Nanobody design against an Imm33-like domain-containing protein from Asaia

Target sequence: MILDIMQKSICQKYNSDFFPPMENDKVGISKNVREGARPLNGLRIKPEGDTSGWYIWGGMEMLNDDDFFLPLHYSHIPSWEKLIIPYLALAPGWRFLITENYEDVWFDFDTFQSILR

Starting nanobody, numbered sequentially rather than by an antibody scheme: QVQLQESGGGLVQAGGSLRLSCAASGTILRNYTVGWYRQAPGKERELVAGISGRPFKEYADSVKGRFTISRDNAKNTVYLQMNSLKPEDTAVYYCAVMRILVGPGVSSIRYWGQGTQVTVSS

Predicted starting complex, target first:
Amino acid sequence: MILDIMQKSICQKYNSDFFPPMENDKVGISKNVREGARPLNGLRIKPEGDTSGWYIWGGMEMLNDDDFFLPLHYSHIPSWEKLIIPYLALAPGWRFLITENYEDVWFDFDTFQSILR
Amino acid sequence: QVQLQESGGGLVQAGGSLRLSCAASGTILRNYTVGWYRQAPGKERELVAGISGRPFKEYADSVKGRFTISRDNAKNTVYLQMNSLKPEDTAVYYCAVMRILVGPGVSSIRYWGQGTQVTVSS
């Protein structure tokens, strides 16, 4: 209930459809998020199969290593990083860059169009 | 196509200052993460400063308090103000823009400028 309110508030603030992951959907998440890296980045592509479509990483760089993004069930995200949770019901195509004191949330039309090809 | 042009490098005495510029065409720098990187001879290229968002800025520990990254959206240009320069800051400095690629998964690509030499003499 409280989680729904927080996520709906972010979706309303930015005019996103409300698209919450299911409990066991997988989130792609980099190891340094658990280690407290900042800023926190999120990007959501179209979900397929058991994925949420979320890719979450810390810092200013996304690495291309095969194991950079690890699969973590959505329900286990709070054990890694709670700050991102209000943003995770944003629809596919949405991105964020946040810290405790900074928030930038936007729809990435160029990235979304790349998915559609 | 994305093109980045660095300028502002040169020879400077220790303690001096330089201002690097990175002018872009074929992309809008405000929409992406832009970084200044440097590469000293025999060393790997390292991120020195990054700017993203409205803006959010980060710096390598070795340059915090001495370097400032900034962006002029009207000129589509990112700057690196380098103060209190030290001989160990000697390197080729590169501007790069990071774009996200989406396919079966998510990855990134960086577009690089040609670099500008910074030499700090003691």
């Amino acid at each position: 209930m409280i989680l729904d309110i927080m996520q709906k508030s972010i979706c309303q603030k930015y005019n996103s459809d409300f698209f919450p992951p299911m409990e066991n959907d997988k989130v792609g998440i980099s190891k340094n998020v658990r280690e407290g890296a900042r800023p926190l980045n999120g990007l959501r592509i179209k979900p397929e199969g058991d994925t949420s479509g979320w890719y979450i990483w810390g810092g200013m760089e996304m690495l291309n290593d095969d194991d950079f993004f690890l699969p973590l069930h959505y329900s286990h995200i709070p054990s890694w990083e709670k700050l991102i949770i209000p943003y995770l019901a944003l629809a596919p195509g949405w991105r964020f860059l946040i810290t405790e004191n900074y928030e930038d949330v936007w729809f990435d039309f160029d990235t979304f169009q790349s998915i559609l090809r | 196509q994305v093109q980045l042009q660095e300028s502002g490098g040169g020879l400077v005495q220790a303690g001096g200052s330089l201002r690097l510029s990175c002018a872009a065409s074929g992309t809008i720098l405000r929409n992406y993460t832009v970084g200044w990187y440097r590469q000293a001879p025999g060393k790997e290229r390292e991120l020195v400063a990054g700017i993203s968002g409205r803006p959010f800025k980060e710096y390598a520990d070795s340059v915090k308090g001495r370097f400032t990254i900034s962006r002029d959206n009207a000129k589509n240009t990112v700057y690196l103000q380098m103060n209190s320069l030290k001989p160990e800051d000697t390197a080729v400095y590169y501007c790069a823009v990071m774009r996200i690629l989406v396919g079966p998964g998510v990855s990134s690509i960086r577009y690089w400028g040609q670099g500008t030499q910074v030499t700090v003499s003691s």

All structures, and all gains, losses and ties in binding, are computed estimates rather than measurements.

Trial 1. The starting binder receives Y32F and T33R in CDR1, and I51L and E58N in CDR2. Its Y32 hydrogen-bonds to target D110, E58 packs against target M60, and T33 and I51 graze M60. According to the model, these mutations likely diminish binding greatly. No reliable pose emerges. Phenylalanine lacks the hydroxyl for the D110 bond, but any of the four changes could be responsible.

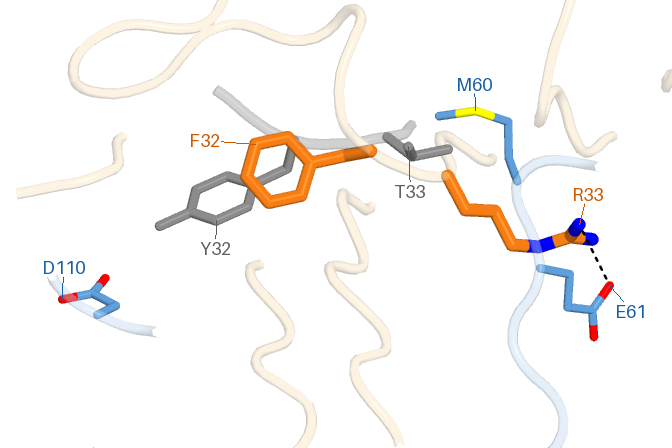
T33R and Y32F near target M60, E61 and D110, with old side chains gray, new ones orange and target residues blue. Only one of the repeated predictions is pictured each time, with dashes for its possible hydrogen bonds; some don't hold up in repeat predictions, and the text doesn't count them.

Trial 2. T33S, G50E and S107I alter marginal contacts: binder T33 and G50 brush target M60, and S107 in CDR3 brushes target M62 and N64. The predicted effect on binding is unfavorable. Binder E50 packs on M60 and Y32 gains a hydrogen bond to target T111, but framework residues Y37 and L47 lose target E61. The added negative charge may repel that glutamate.

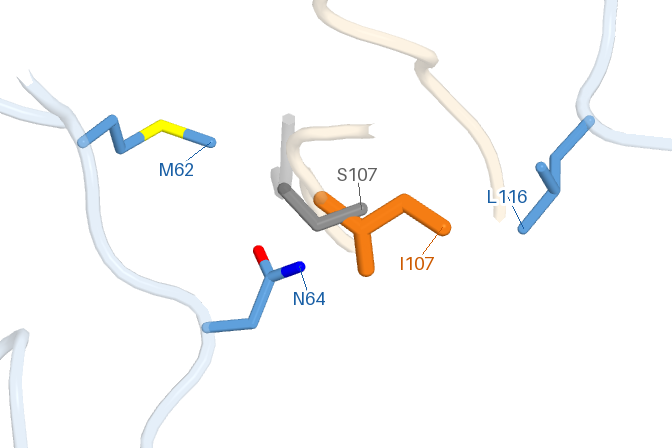
S107I with target M62, N64 and L116.

Trial 3. Y32E, G50R and I51L replace the binder tyrosine bonded to target D110 and two residues at the edge of target M60. With these mutations, the complex is predicted to be much less stable. The pose is too uncertain to assign contacts. Glutamate could repel D110 and arginine may not fit where glycine sat, while I51L recurs from trial 1.

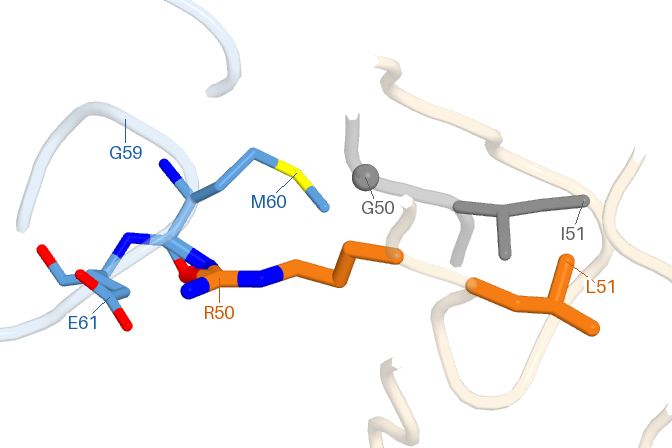
G50R and I51L with target G59, M60 and E61.

Trial 4. G103L and P104D change CDR3, where binder G103 has no lasting contact and P104 skims target I45 and Y55. The model suggests that binding is essentially unchanged, and the starting design remains the current lead. Neither new residue holds a steady contact, so this part of the loop probably contributes little.

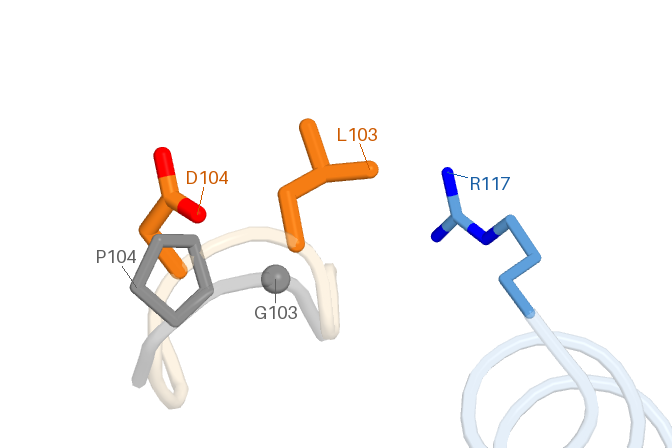
P104D and G103L with target R117.

Trial 5. The mutations are G53V, V106I and S108T. Binder G53 grazes target Y102 and D104, and V106 packs against target I45, Y55 and M62. Binder S108 packs on M62 and hydrogen-bonds to its backbone, and bonds through its own backbone to target N64. The computed verdict on binding is unfavorable. Binder V53 makes no steady contact, I106 trades I45 for target F69, and T108 loses the M62 hydrogen bond. The larger side chains may displace existing contacts more than they add new ones.

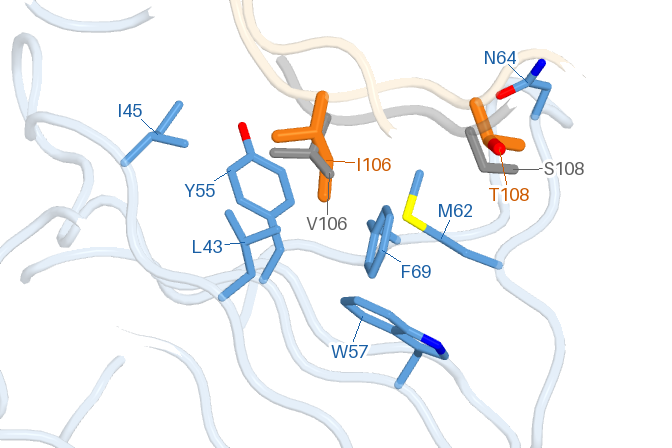
V106I and S108T with target I45, Y55, W57, M62, N64 and F69.

Trial 6. P55L replaces a CDR2 proline that lightly touches target Y102, and S108F replaces the serine bonded to target M62 and N64. The resulting complex is predicted to be more stable, and this design becomes the current lead. Binder F108 gives up the serine's bonds and packs against target W57, F68 and F69, while L55 forms a backbone hydrogen bond to Y102. Both changes are plausible contributors: phenylalanine suits an aromatic cluster, and replacing proline frees a backbone NH.

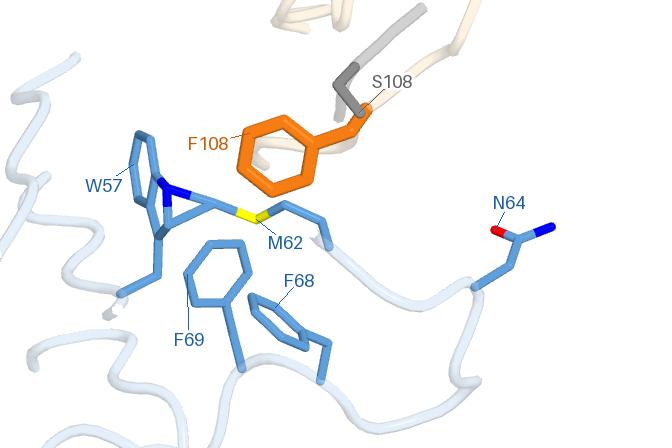
S108F with target W57, M62, N64, F68 and F69.

Trial 7. N31Y and F108W act on binder N31, now hydrogen-bonded to target R95 and D110, and on F108 in the target's aromatic cluster. By the model's estimate, the pair likely diminishes binding. Binder Y31 loses both bonds, W108 keeps target W57 and F69 but loses F68, and binder I100 leaves W57. Either the lost polar contacts or a poorer fit of the larger ring could account for this.

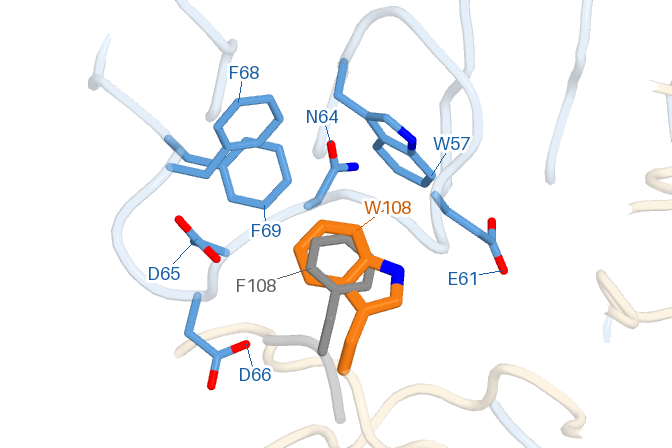
F108W with target W57, N64, F68 and F69.

Trial 8. V34A shortens a CDR1 residue that has no steady contact with the target. The predicted effect on binding is favorable, and the mutation enters the current lead. Binder A34 only grazes target M62, but framework Y37 and R45 gain packing on target L63. Binder F108 exchanges target F68 for D67, and L55 loses its hydrogen bond. The benefit is probably indirect, perhaps from a shift in how the nanobody sits.

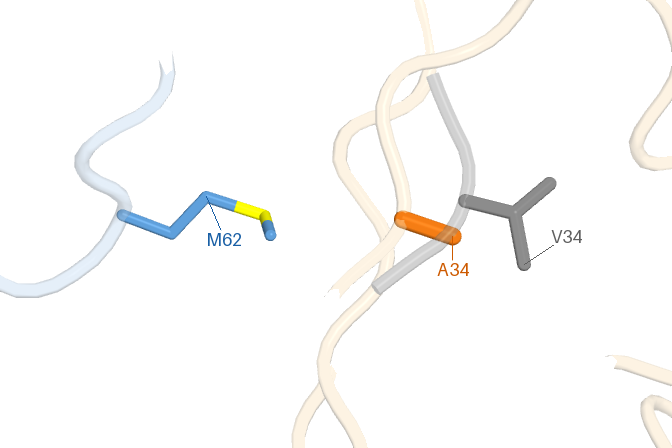
V34A with target M62.

Trial 9. The mutations are R30T, R54L and A96G. Binder R30 brushes target D110, and A96 packs on target M62. Binder R54 forms a salt bridge with target D104 and lies against target W106. The mutated complex is expected to be far less stable. The model finds no dependable pose. Leucine cannot form the salt bridge, which is a likely cost, although the other two changes may also matter.

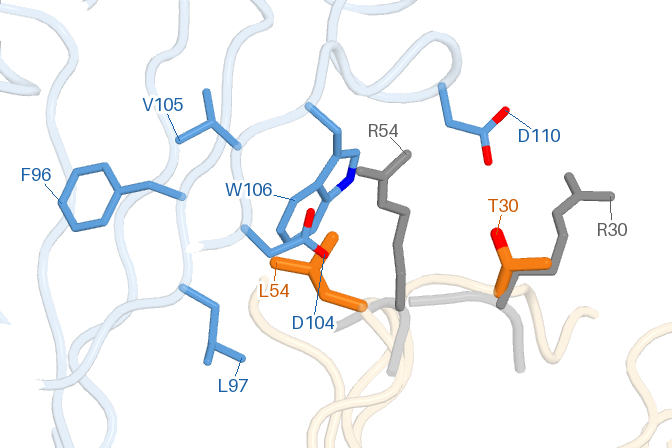
R54L and R30T, overlaid on the earlier design's pose, with target D104, W106 and D110.

Trial 10. S52T, F56Y, M98T and G105T are applied together. Binder S52 packs on target M60 and M98 on target M62, while G105 skims target I45 and Y55. Binder F56 covers target P39, M60, L97, T99 and Y102. In the model, this set likely enhances binding, and it is carried into the current lead. The new residues keep these contacts, except that Y56 loses T99. Binder Y37 moves from target M62 and L63 to E61, where L47 joins it, and binder V102 gains target L43. The gain may reflect this repacking and cannot be assigned to one mutation.

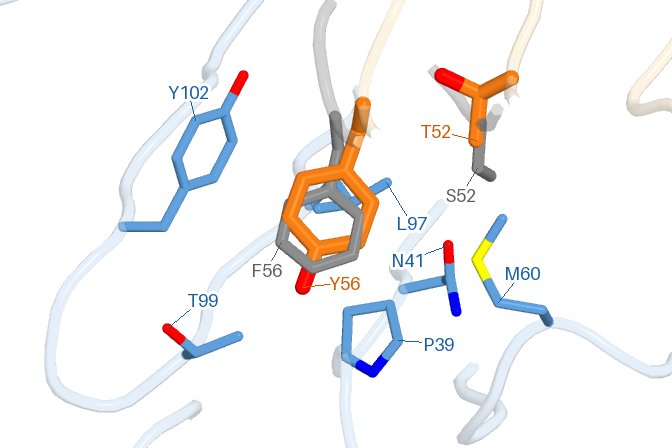
F56Y and S52T with target P39, M60, L97, T99 and Y102.

Trial 11. I51L, R54F and Y56I all fall in CDR2. Binder I51 grazes target M60, R54 pairs with target D104, and Y56 covers the patch around target P39 and L97. The computed verdict on binding is strongly unfavorable. No credible pose remains. Losing both the charge and the ring at position 56 is a plausible cause, though I51L is again present.

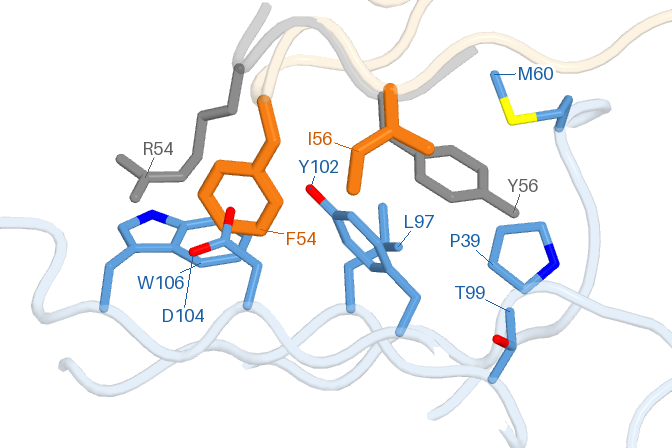
R54F and Y56I, overlaid on the earlier design's pose, with target P39, L97, Y102, D104 and W106.

Trial 12. The mutations are L29I, P104T and R110T. Binder L29 has no steady contact, and P104 skims target I45 and Y55. Binder R110, initially salt-bridged to target E61, now only brushes E61, M62 and L63. With these changes, the complex is predicted to be more stable, and all three join the current lead. Binder I29 and T104 behave like their predecessors, and T110 grazes only M62. The contacts do not explain the gain.

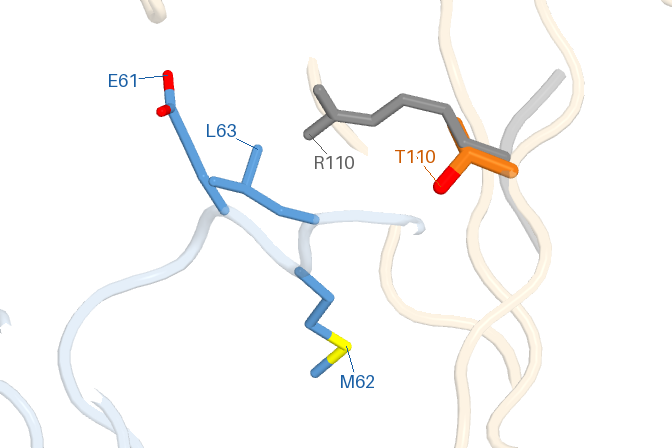
R110T with target E61, M62 and L63.

Trial 13. I51T and Y56E replace the binder isoleucine beside target M60 and the tyrosine resting on target P39, M60, L97 and Y102. The model indicates that the pair likely diminishes binding sharply. Binder T51 still grazes M60, but E56 loses P39 and Y102, and framework contacts with target M60 and E61 drop away. A charged side chain is probably a poor match for this largely nonpolar patch.

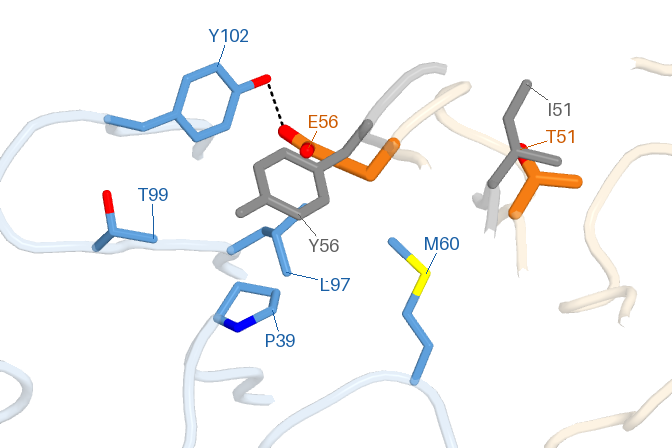
Y56E and I51T with target P39, M60, L97 and Y102.

Trial 14. The mutations are R54K, E58G, T104S and F108Y. Binder R54 engages target D104 and W106, E58 packs on target P39 and M60, and T104 skims target I45 and Y55. Binder F108 sits among target W57, M62, F68 and F69. The predicted effect on binding is highly unfavorable. The model cannot place the binder with confidence. Lysine lacks arginine's flat guanidinium group, glycine removes packing, and tyrosine adds a hydroxyl to a nonpolar site, so several causes are possible.

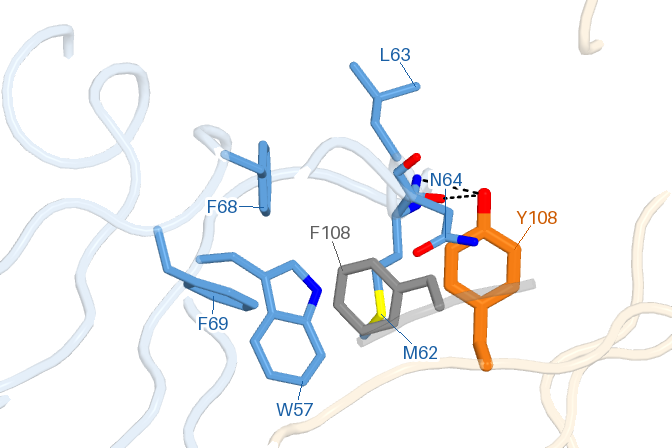
F108Y with target W57, M62, F68 and F69.

Trial 15. R54S and I109R replace the binder arginine on target D104 and W106 and an isoleucine that grazes target N64. The complex is computed to be less stable with these mutations. Binder S54 hydrogen-bonds to D104 but does not reach W106, and R109 makes no steady contact. A short, neutral side chain appears to replace only part of what arginine provides.

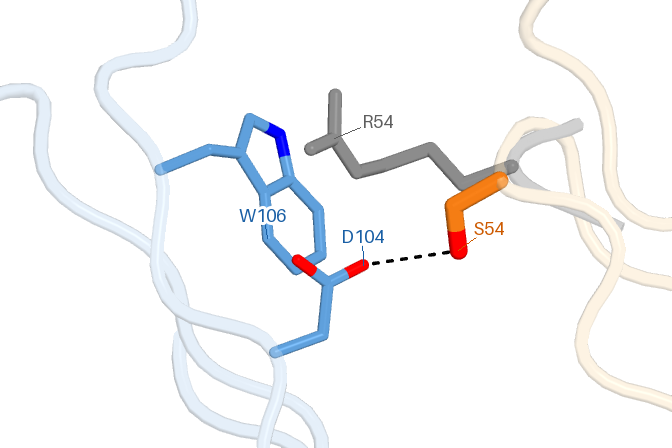
R54S with target D104 and W106.

Trial 16. Y56L and T104V change the binder ring on target P39, M60, L97 and Y102, and the threonine beside target I45 and Y55. According to the model, these mutations likely diminish binding greatly. Both new residues reach the same partners, although binder L47 loses target M60 and binder V102 loses target S114. The contacts explain little of so large a drop. Position 104 has tolerated other changes, so leucine may cover the patch less well than a flat ring.

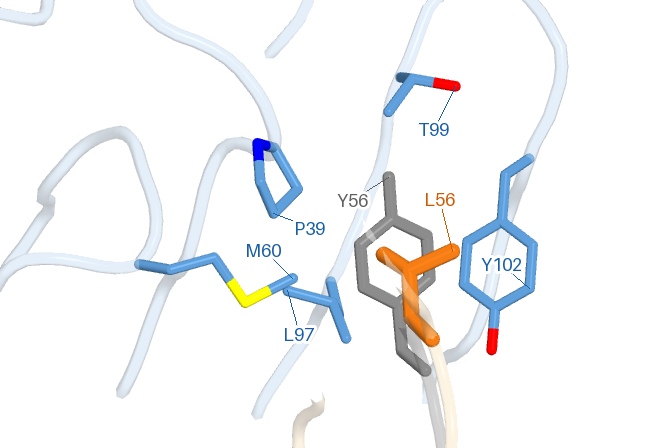
Y56L with target P39, M60, L97, T99 and Y102.

The best design overall comes from trial 12 and carries L29I, V34A, S52T, P55L, F56Y, M98T, P104T, G105T, S108F and R110T. It has a confidently modelled interface and is predicted to bind far better than the starting nanobody.

Final sequence: QVQLQESGGGLVQAGGSLRLSCAASGTIIRNYTAGWYRQAPGKERELVAGITGRLYKEYADSVKGRFTISRDNAKNTVYLQMNSLKPEDTAVYYCAVTRILVGTTVSFITYWGQGTQVTVSS

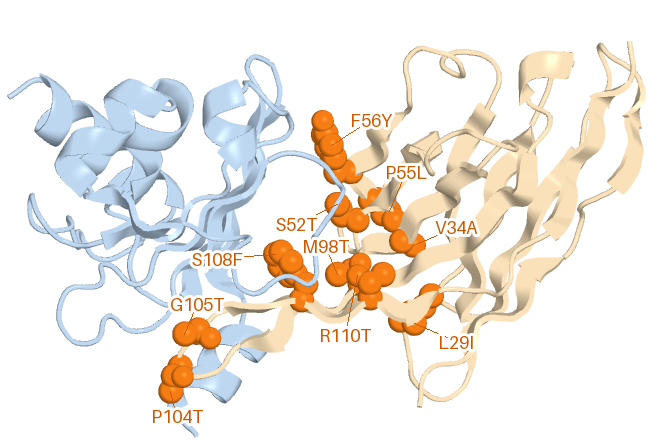
The whole final complex, with the target pale blue, the binder pale orange and side chains that differ from the start as orange spheres.

The predictions favor three main features in the binder, although most evidence comes from combined mutations. Arginine at position 54 pairs with target D104 and lies against W106. Tyrosine or phenylalanine at 56 covers target P39, M60, L97 and Y102. Phenylalanine at 108 fits among target W57, M62, F68 and F69.

Around these, the favored design uses nonpolar CDR3 residues: I100 on target W57, V102 on target L43, T111 and S114, and V106 on target I45 and Y55. Binder T33, Y37, L47, T52, E58 and T98 pack along the target's M60–M62 loop. Alanine is preferred to valine at binder position 34, the only mutation tested alone, while positions 103 and 104 appear tolerant.

The predictions disfavor designs that replace binder R54, put an aliphatic or acidic residue at 56, or enlarge the ring at 108. Variants with a charged residue at binder position 50, or with substitutions at Y32 or I51, also fare worse in the model, though these changes are never isolated.